The target is the mitochondrial Cx9C motif-containing protein 4 from Agaricomycetes.

Target sequence: MQKVVCQNEACALQGCLGKNTYSPEKCDEQMRRLYLCCQRMYDSNSNADSHPCPMPSVVDRWLKSHPPQGQKSSEISG

Starting antibody Fv, numbered sequentially along each chain: VH: QITLKESGPTLVKPTQTLTLTCTFSGFSLNNVLIGVSWIRQPPGKALEWLALIFSFDYKRNNPSLKSRLTVTKDTSKNQVVLTMTNMDPVDTATYYCARFDHETKDEYWGQGTLVTVSS VL: DIQMTQSPSSLSTSVGDRVTITCRASQGIEGDLAWYQQKPGKAPKLLIYEASKLASGVASRFSGSGSGTDFTFTISSLQPEDVATYFCQQNYNGVITFGQGTKLEIK

The predicted pose of the binder on its target:
Amino acid sequence: MQKVVCQNEACALQGCLGKNTYSPEKCDEQMRRLYLCCQRMYDSNSNADSHPCPMPSVVDRWLKSHPPQGQKSSEISG
Amino acid sequence: QITLKESGPTLVKPTQTLTLTCTFSGFSLNNVLIGVSWIRQPPGKALEWLALIFSFDYKRNNPSLKSRLTVTKDTSKNQVVLTMTNMDPVDTATYYCARFDHETKDEYWGQGTLVTVSS
Amino acid sequence: DIQMTQSPSSLSTSVGDRVTITCRASQGIEGDLAWYQQKPGKAPKLLIYEASKLASGVASRFSGSGSGTDFTFTISSLQPEDVATYFCQQNYNGVITFGQGTKLEIK
């Protein structure tokens, strides 16, 4: 039986999404953990692929727009 | 295009087990951000959530019905299956399956199937 | 479990009127609230998620507001195609519950 790369992070994200369907920002930490795992996979092998991981550009774009909690956002949309 | 369709018996007797199949196309349940739910609606009454399933082992059943519900998937057949034991006339309802994509926020429902529980 | 109570249970009004429907949660649910439209003989359609965000392809005359326990759904100018039953839904604690619905008709 083959392990899926980033499977543990995917399971944690799905658990959070199942409890927060209409407030997805509550799952940003779990999404970040998954996408960092995906990023490490791509960094070690640029041709790697795993079901829970979107394309590298999607991962990179999401991580840039969702900085870790504890960093102050200077732009608040109103 | 994304479609979902509920299939199974339309008439069951009290105490029997209901098995409903949701067959879908246009998406894969392997996608980590996509979940499939079962919801029912008794005639003229509010919707009631039954169960949720995701690709990587996450499942939840409505706790008021937990011992009666089983949800499983077959990703190779694009199917999610709901089993509900010990049916009673109060379980008469239209049963829907629905898919929500947590990335796009798009939600698609099947047309529903009316299940009547009657002797 | 978290009970969702809608007001009013039915409403009859004219094309072009502003429609307001409210939903109250029995306990705080932050912004974990959605609004659905259901036309006769059809499955529900998601209109609003996260209390105030429009779902894809939903007309801008629909809006939502609120947080905590008190939520409002608004149609800014009622159109004939908006005749339907409207439901709120929450998923704060992972046990999804729906409001009883508000039936909207045109005079």

Every structure and outcome here is a computed prediction, and none was measured in a laboratory.

Q: Round 1 makes VL Glu30Ser in CDR-L1. What does a short, neutral side chain do in place of an acid?

A: Predicted binding is about the same. VL Glu30 forms a salt bridge with target Lys26, whereas serine has no lasting contact with the target. The bridge may be dispensable because VL Asp32 also pairs with that lysine. The starting design remains the current lead.

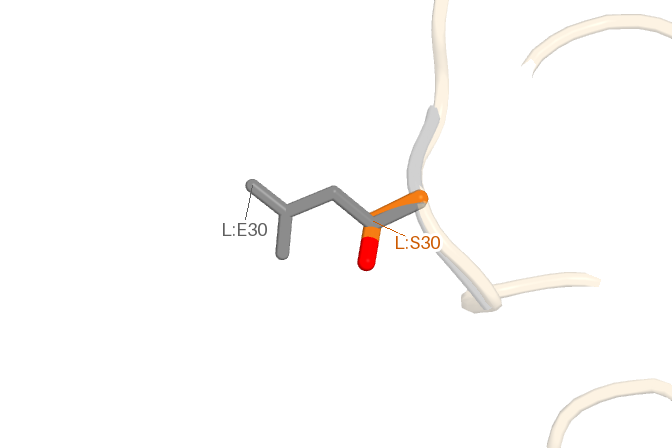
VL Glu30Ser, with the old binder laid onto the new pose, the old side chain gray and the new one orange; target residues are blue in close-ups, but none is near enough to draw here. These views use one predicted model apiece and draw its polar contacts as dashes; a bond that most other predictions lack is treated as absent in the text.

Q: Round 2 trades a ring for a flexible chain in CDR-H2. How does VH Phe56Met fare?

A: It is predicted to strengthen binding. Phenylalanine rests against target Ala10, Gln14, His51 and Pro52. Methionine keeps target Ala10 and Gln14, along with the backbone hydrogen bond to Gln14, but leaves the His51 and Pro52 loop and reaches the helical Gln7. Elsewhere, VL Glu50 gains a hydrogen bond to target Ser23, and VH Val32 stops packing against target Gln14. A flexible side chain may follow this helix better than a rigid ring does. The edit is carried forward into the current lead.

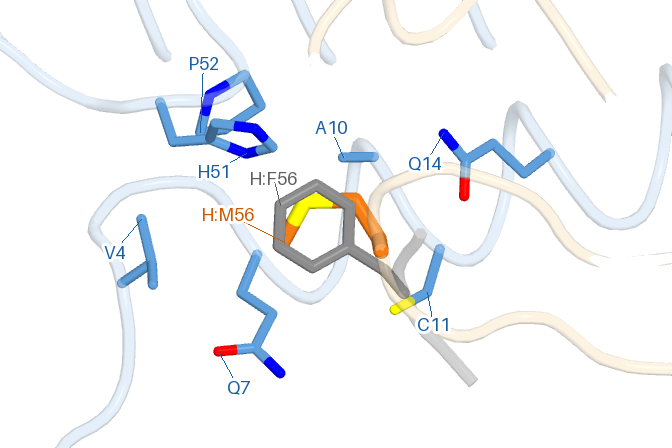
VH Phe56Met with target Gln7, Ala10, Gln14, His51 and Pro52.

Q: What happens in round 3, when VH His102Ser shortens a CDR-H3 side chain?

A: The edit is computed to be roughly neutral. Histidine lies against target Leu17 and Thr21 and hydrogen bonds to their backbones, while serine keeps only the packing with Leu17. VH Glu107 picks up contact with target Tyr22, which might offset the loss. The current lead retains histidine.

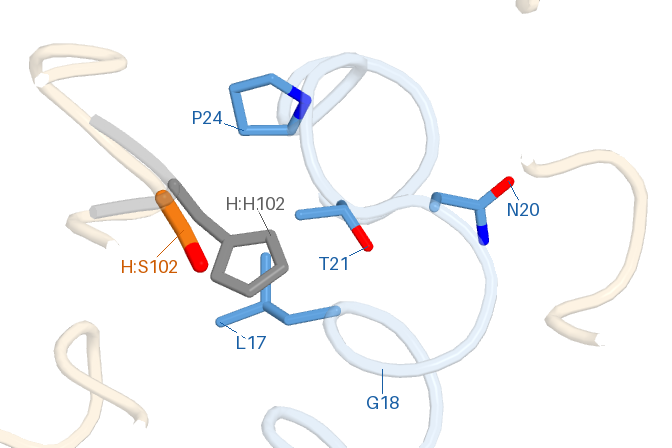
VH His102Ser with target Leu17, Gly18, Asn20, Thr21 and Pro24.

Q: Round 4 puts an aromatic residue in CDR-H1. What follows from VH Val32Tyr?

A: Binding is predicted to weaken. In the current lead, VH Val32 touches target Pro52 and makes a backbone hydrogen bond to target Gln14. The tyrosine variant cannot be placed reliably, so its contacts are unknown. The ring may be too large for the space valine fills. Valine stays.

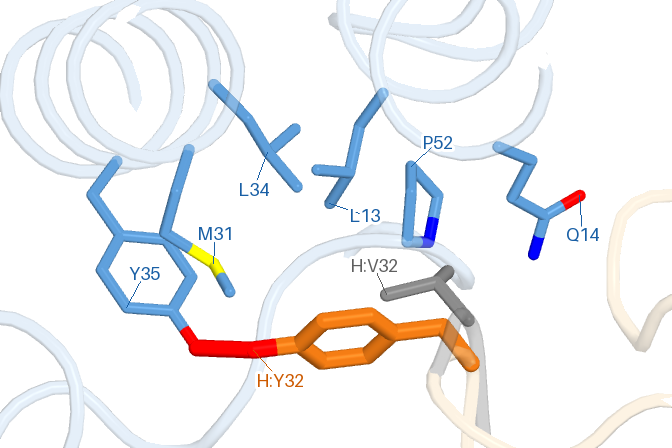
VH Val32Tyr with target Leu13, Gln14, Met31, Leu34, Tyr35 and Pro52.

Q: How does a small polar residue compare with a ring in round 5, with VH Phe54Thr in CDR-H2?

A: The exchange is computed to be unfavorable. Phenylalanine spans target Gln14, Leu17 and Gly18 on a helical surface. Threonine adds a hydrogen bond to target Gln14 and still packs there, but no longer reaches the leucine or glycine. The new bond apparently does not repay the loss of nonpolar coverage, and the edit is dropped.

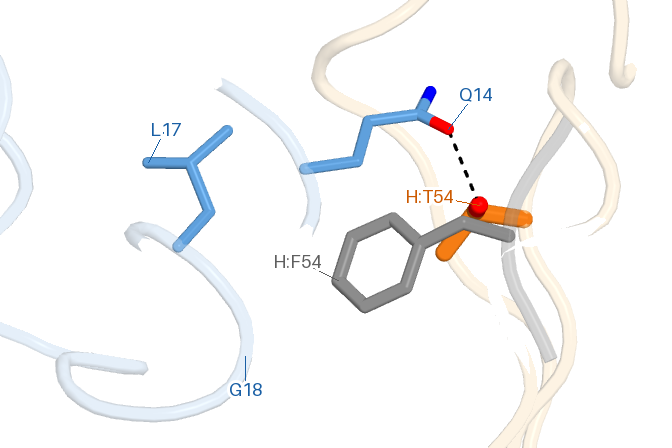
VH Phe54Thr with target Gln14, Leu17 and Gly18.

Q: Round 6 brings a long, positive side chain to CDR-H1. What is the effect of VH Asn30Arg?

A: Little changes in predicted binding. Both residues lean on target His51, and the arginine variant adds a backbone hydrogen bond to it. A backbone bond needs no particular side chain, so arginine's length and charge may have little to offer here. The current lead is unchanged.

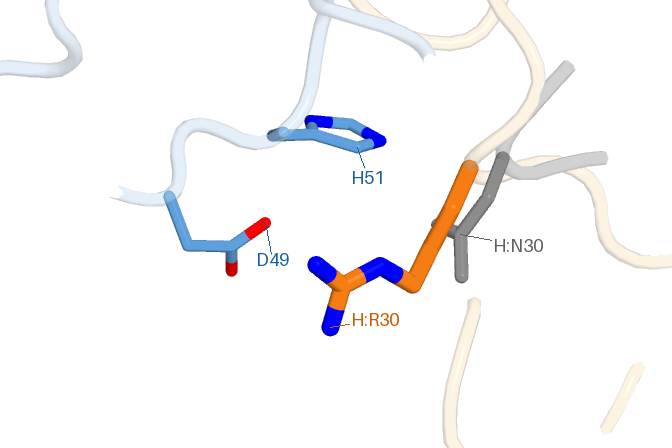
VH Asn30Arg with target Asp49 and His51.

Q: Round 7 makes VH Met56His. How does a polar ring do at this CDR-H2 position?

A: It is predicted to weaken binding. Histidine keeps contact with target Ala10 and the backbone hydrogen bond to target Gln14. It gives up methionine's packing against target Gln7 and Gln14, instead meeting target His51 and Pro52 and hydrogen bonding to His51. This suggests that a close fit along the helix is worth more than those loop contacts. Methionine is kept.

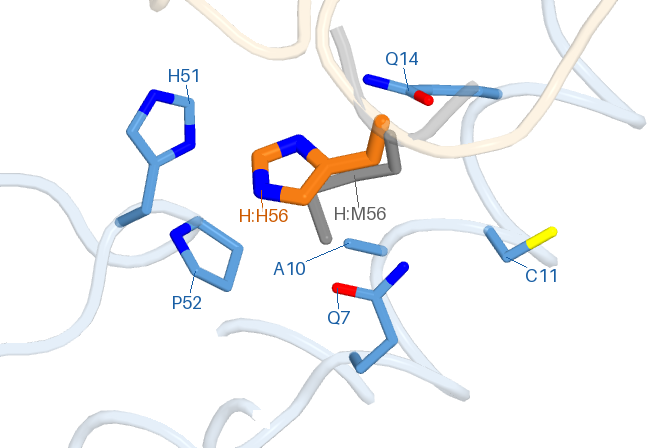
VH Met56His with target Gln7, Ala10, Gln14, His51 and Pro52.

Q: What about a larger, more hydrophobic ring at the same site, VH Met56Trp, in round 8?

A: This edit is computed to be unfavorable. Tryptophan retains methionine's partners and backbone hydrogen bond, and adds target Val4, His51 and Pro52. Meanwhile, VH Val32 shifts its packing from target Pro52 to Gln14, and VL Glu50 loses its hydrogen bond to target Ser23. The bulky ring may unsettle its surroundings, so touching more of the target need not mean fitting it better. The current lead stands.

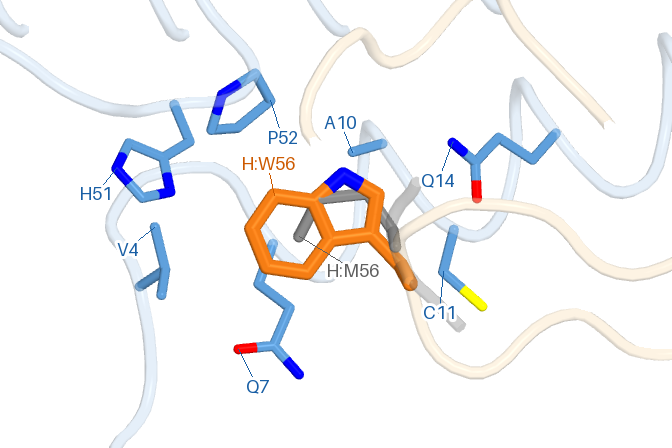
VH Met56Trp with target Val4, Gln7, Ala10, Gln14, His51 and Pro52.

Q: Round 9 places tryptophan in CDR-H1. How does VH Val32Trp compare with the current lead?

A: Weaker binding is predicted. As with tyrosine, no trustworthy pose emerges, so the fate of valine's contacts with target Gln14 and Pro52 is uncertain. Together, the aromatic variants suggest limited room here, though they do not demonstrate a clash. The edit is set aside.

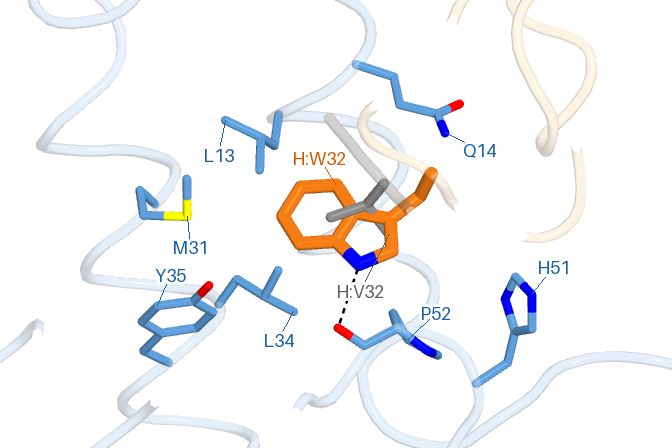
VH Val32Trp with target Leu13, Gln14, Met31, Leu34, Tyr35, His51 and Pro52.

Q: In round 10, VH Lys105Tyr replaces a charge with a ring in CDR-H3. What results?

A: Computed binding stays about level. Lysine lies along target Tyr22 and Pro24, whereas tyrosine touches only Pro24. The hydrogen bond from VL Glu50 to target Ser23 also disappears. Any benefit from removing the charge may be cancelled by the reduced contact. The edit is not adopted.

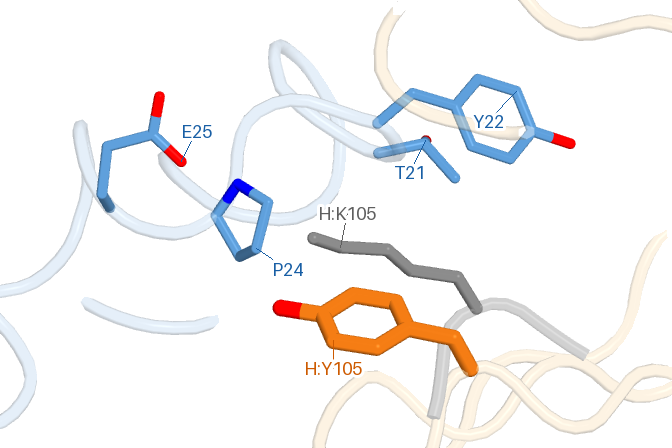
VH Lys105Tyr with target Thr21, Tyr22, Pro24 and Glu25.

Q: Round 11 tries an unbranched, neutral chain there. What does VH Lys105Met do?

A: It is computed to be favorable. Methionine contacts target Tyr22 and Pro24 just as lysine does, while VL Glu50 again loses its hydrogen bond to target Ser23. The contacts alone do not explain the gain. Plausibly, methionine keeps lysine's reach and flexibility without the cost of holding a charge against largely nonpolar rings. The current lead now carries VH Phe56Met + VH Lys105Met.

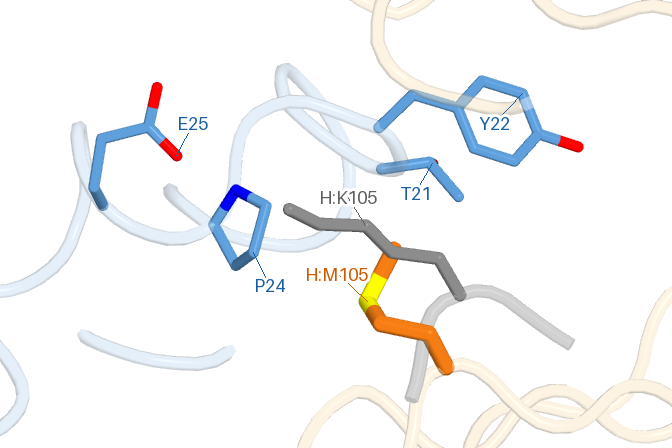
VH Lys105Met with target Thr21, Tyr22, Pro24 and Glu25.

Q: Round 12 turns an amide into an acid in CDR-L3. How does VL Asn93Asp fare?

A: No appreciable change in binding is predicted. Asparagine only grazes target Lys19, and aspartate forms no stable contact despite its complementary charge. VH Arg60 also ends up near that lysine, placing like charges together. A nearby opposite charge evidently does not guarantee a salt bridge. The current lead keeps asparagine.

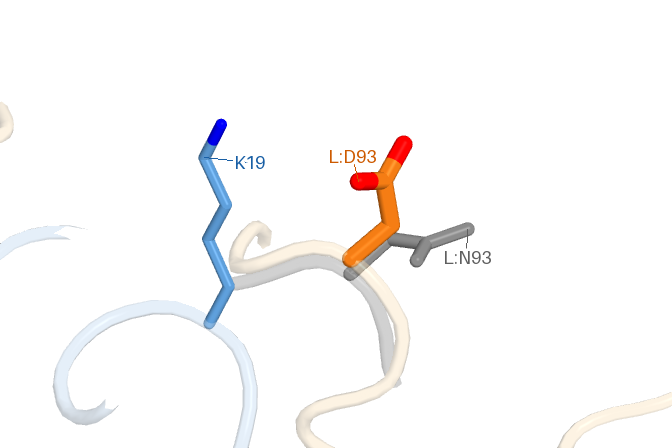
VL Asn93Asp with target Lys19.

Q: Round 13 repeats VH Met56His, now with VH Met105 present. What is the outcome in this setting?

A: The edit is again predicted to weaken binding. Here methionine packs against target Gln7 and Gln14. Histidine touches target Gln7, Ala10, His51 and Pro52, keeps the backbone hydrogen bond to target Gln14, and replaces the packing on Gln14 with a further hydrogen bond. Every ring tried at this position reaches the target's His51 and Pro52 loop and ranks below methionine, which points to a preference for a flexible, nonaromatic chain. Methionine remains.

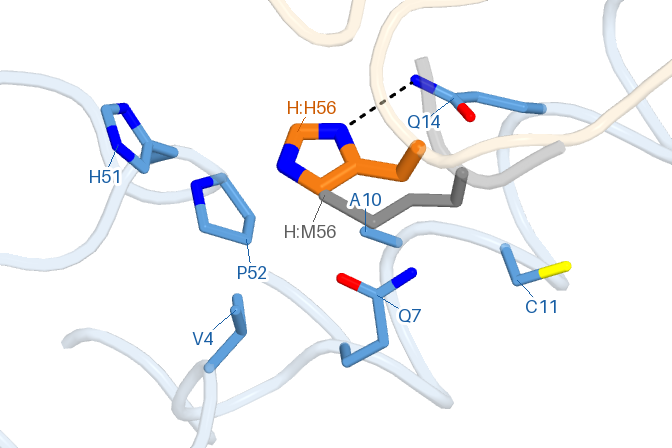
VH Met56His with target Val4, Gln7, Ala10, Gln14, His51 and Pro52.

Q: What comes of adding an acid to CDR-L1 with VL Gly31Asp in round 14?

A: The computed effect is close to neutral. Glycine just brushes target Ser23, while aspartate forms a salt bridge with target Lys26. That lysine already has partners in VL Glu30 and VL Asp32, so another acid may add little. The edit is not carried forward.

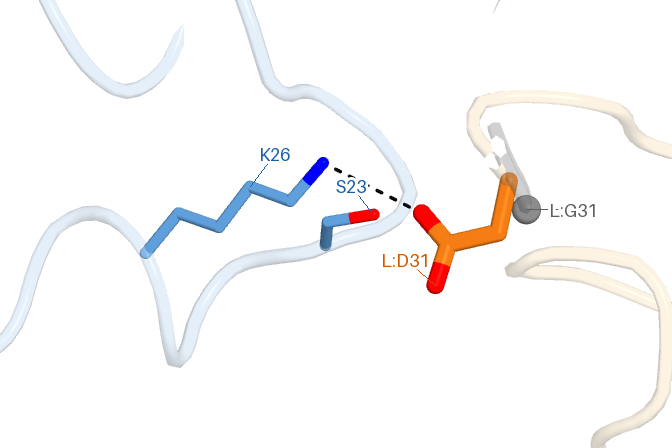
VL Gly31Asp with target Ser23 and Lys26.

Q: Round 15 swaps a ring for a branched aliphatic chain in CDR-H3. What does VH Phe100Leu bring?

A: It is predicted to strengthen binding by a large margin. Leucine touches target Thr21 and Tyr22, as phenylalanine does, and the differences lie around it. VH Tyr58 gains packing against target Gly18, VH His102 a hydrogen bond to the backbone of target Thr21, and VH Glu107 packing against target Tyr22. In return, VH Phe54 leaves target Gly18, and VL Ala34 and VL Tyr49 leave target Tyr22. The smaller side chain may let this target loop settle better between VH and VL, although no single contact accounts for the size of the gain. The edit joins the current lead.

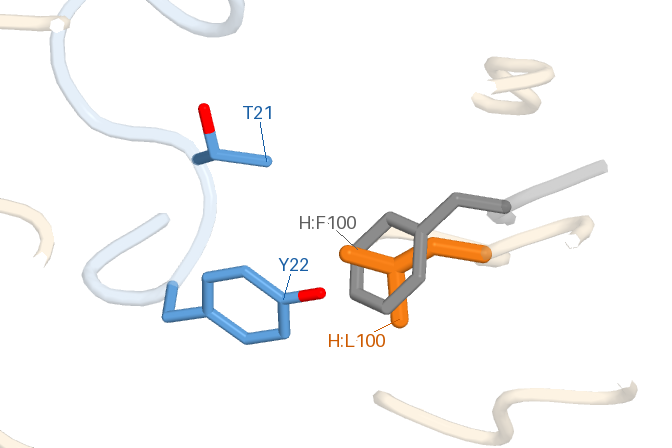
VH Phe100Leu with target Thr21 and Tyr22.

The best design of the series is VH Phe56Met + VH Phe100Leu + VH Lys105Met. It is computed to be far more favorable than the start, and its interface is modelled with confidence.

Final sequence: VH: QITLKESGPTLVKPTQTLTLTCTFSGFSLNNVLIGVSWIRQPPGKALEWLALIFSMDYKRNNPSLKSRLTVTKDTSKNQVVLTMTNMDPVDTATYYCARLDHETMDEYWGQGTLVTVSS VL: DIQMTQSPSSLSTSVGDRVTITCRASQGIEGDLAWYQQKPGKAPKLLIYEASKLASGVASRFSGSGSGTDFTFTISSLQPEDVATYFCQQNYNGVITFGQGTKLEIK

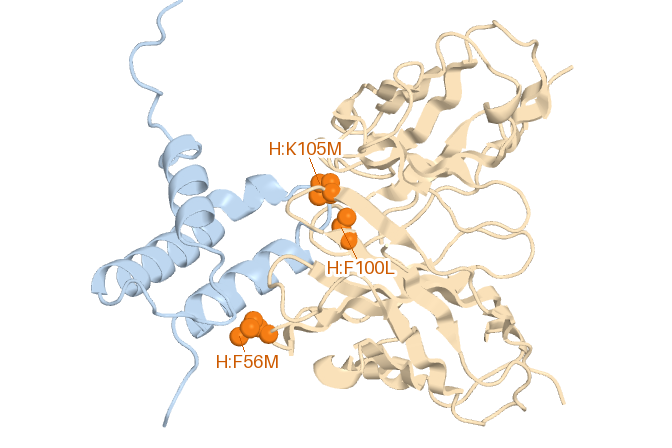
The whole final complex, with the target pale blue, the binder pale orange and the side chains that differ from the start as orange spheres.

The predictions favor a binder that surrounds target Thr21 and Tyr22 and covers the helical surface around target Gln14. At the first site, they prefer leucine to phenylalanine at VH 100, and methionine to lysine or tyrosine at VH 105. VH Glu107 and VL Tyr36 hydrogen bond to target Tyr22, while VL Leu46, Gln89 and Asn91 pack around it, though these positions are untested.

Along the helix, the predictions favor flexible methionine at VH 56, a broad nonpolar ring at VH 54 and compact valine at VH 32. They disfavor rings at VH 56, large aromatics at VH 32 and small, polar threonine at VH 54. Changing charges near target Lys19, Lys26 or His51 makes little computed difference, as does shortening VH His102 to serine. Overall, predicted binding responds more to nonpolar side chains of suitable size and shape than to extra hydrogen bonds or salt bridges.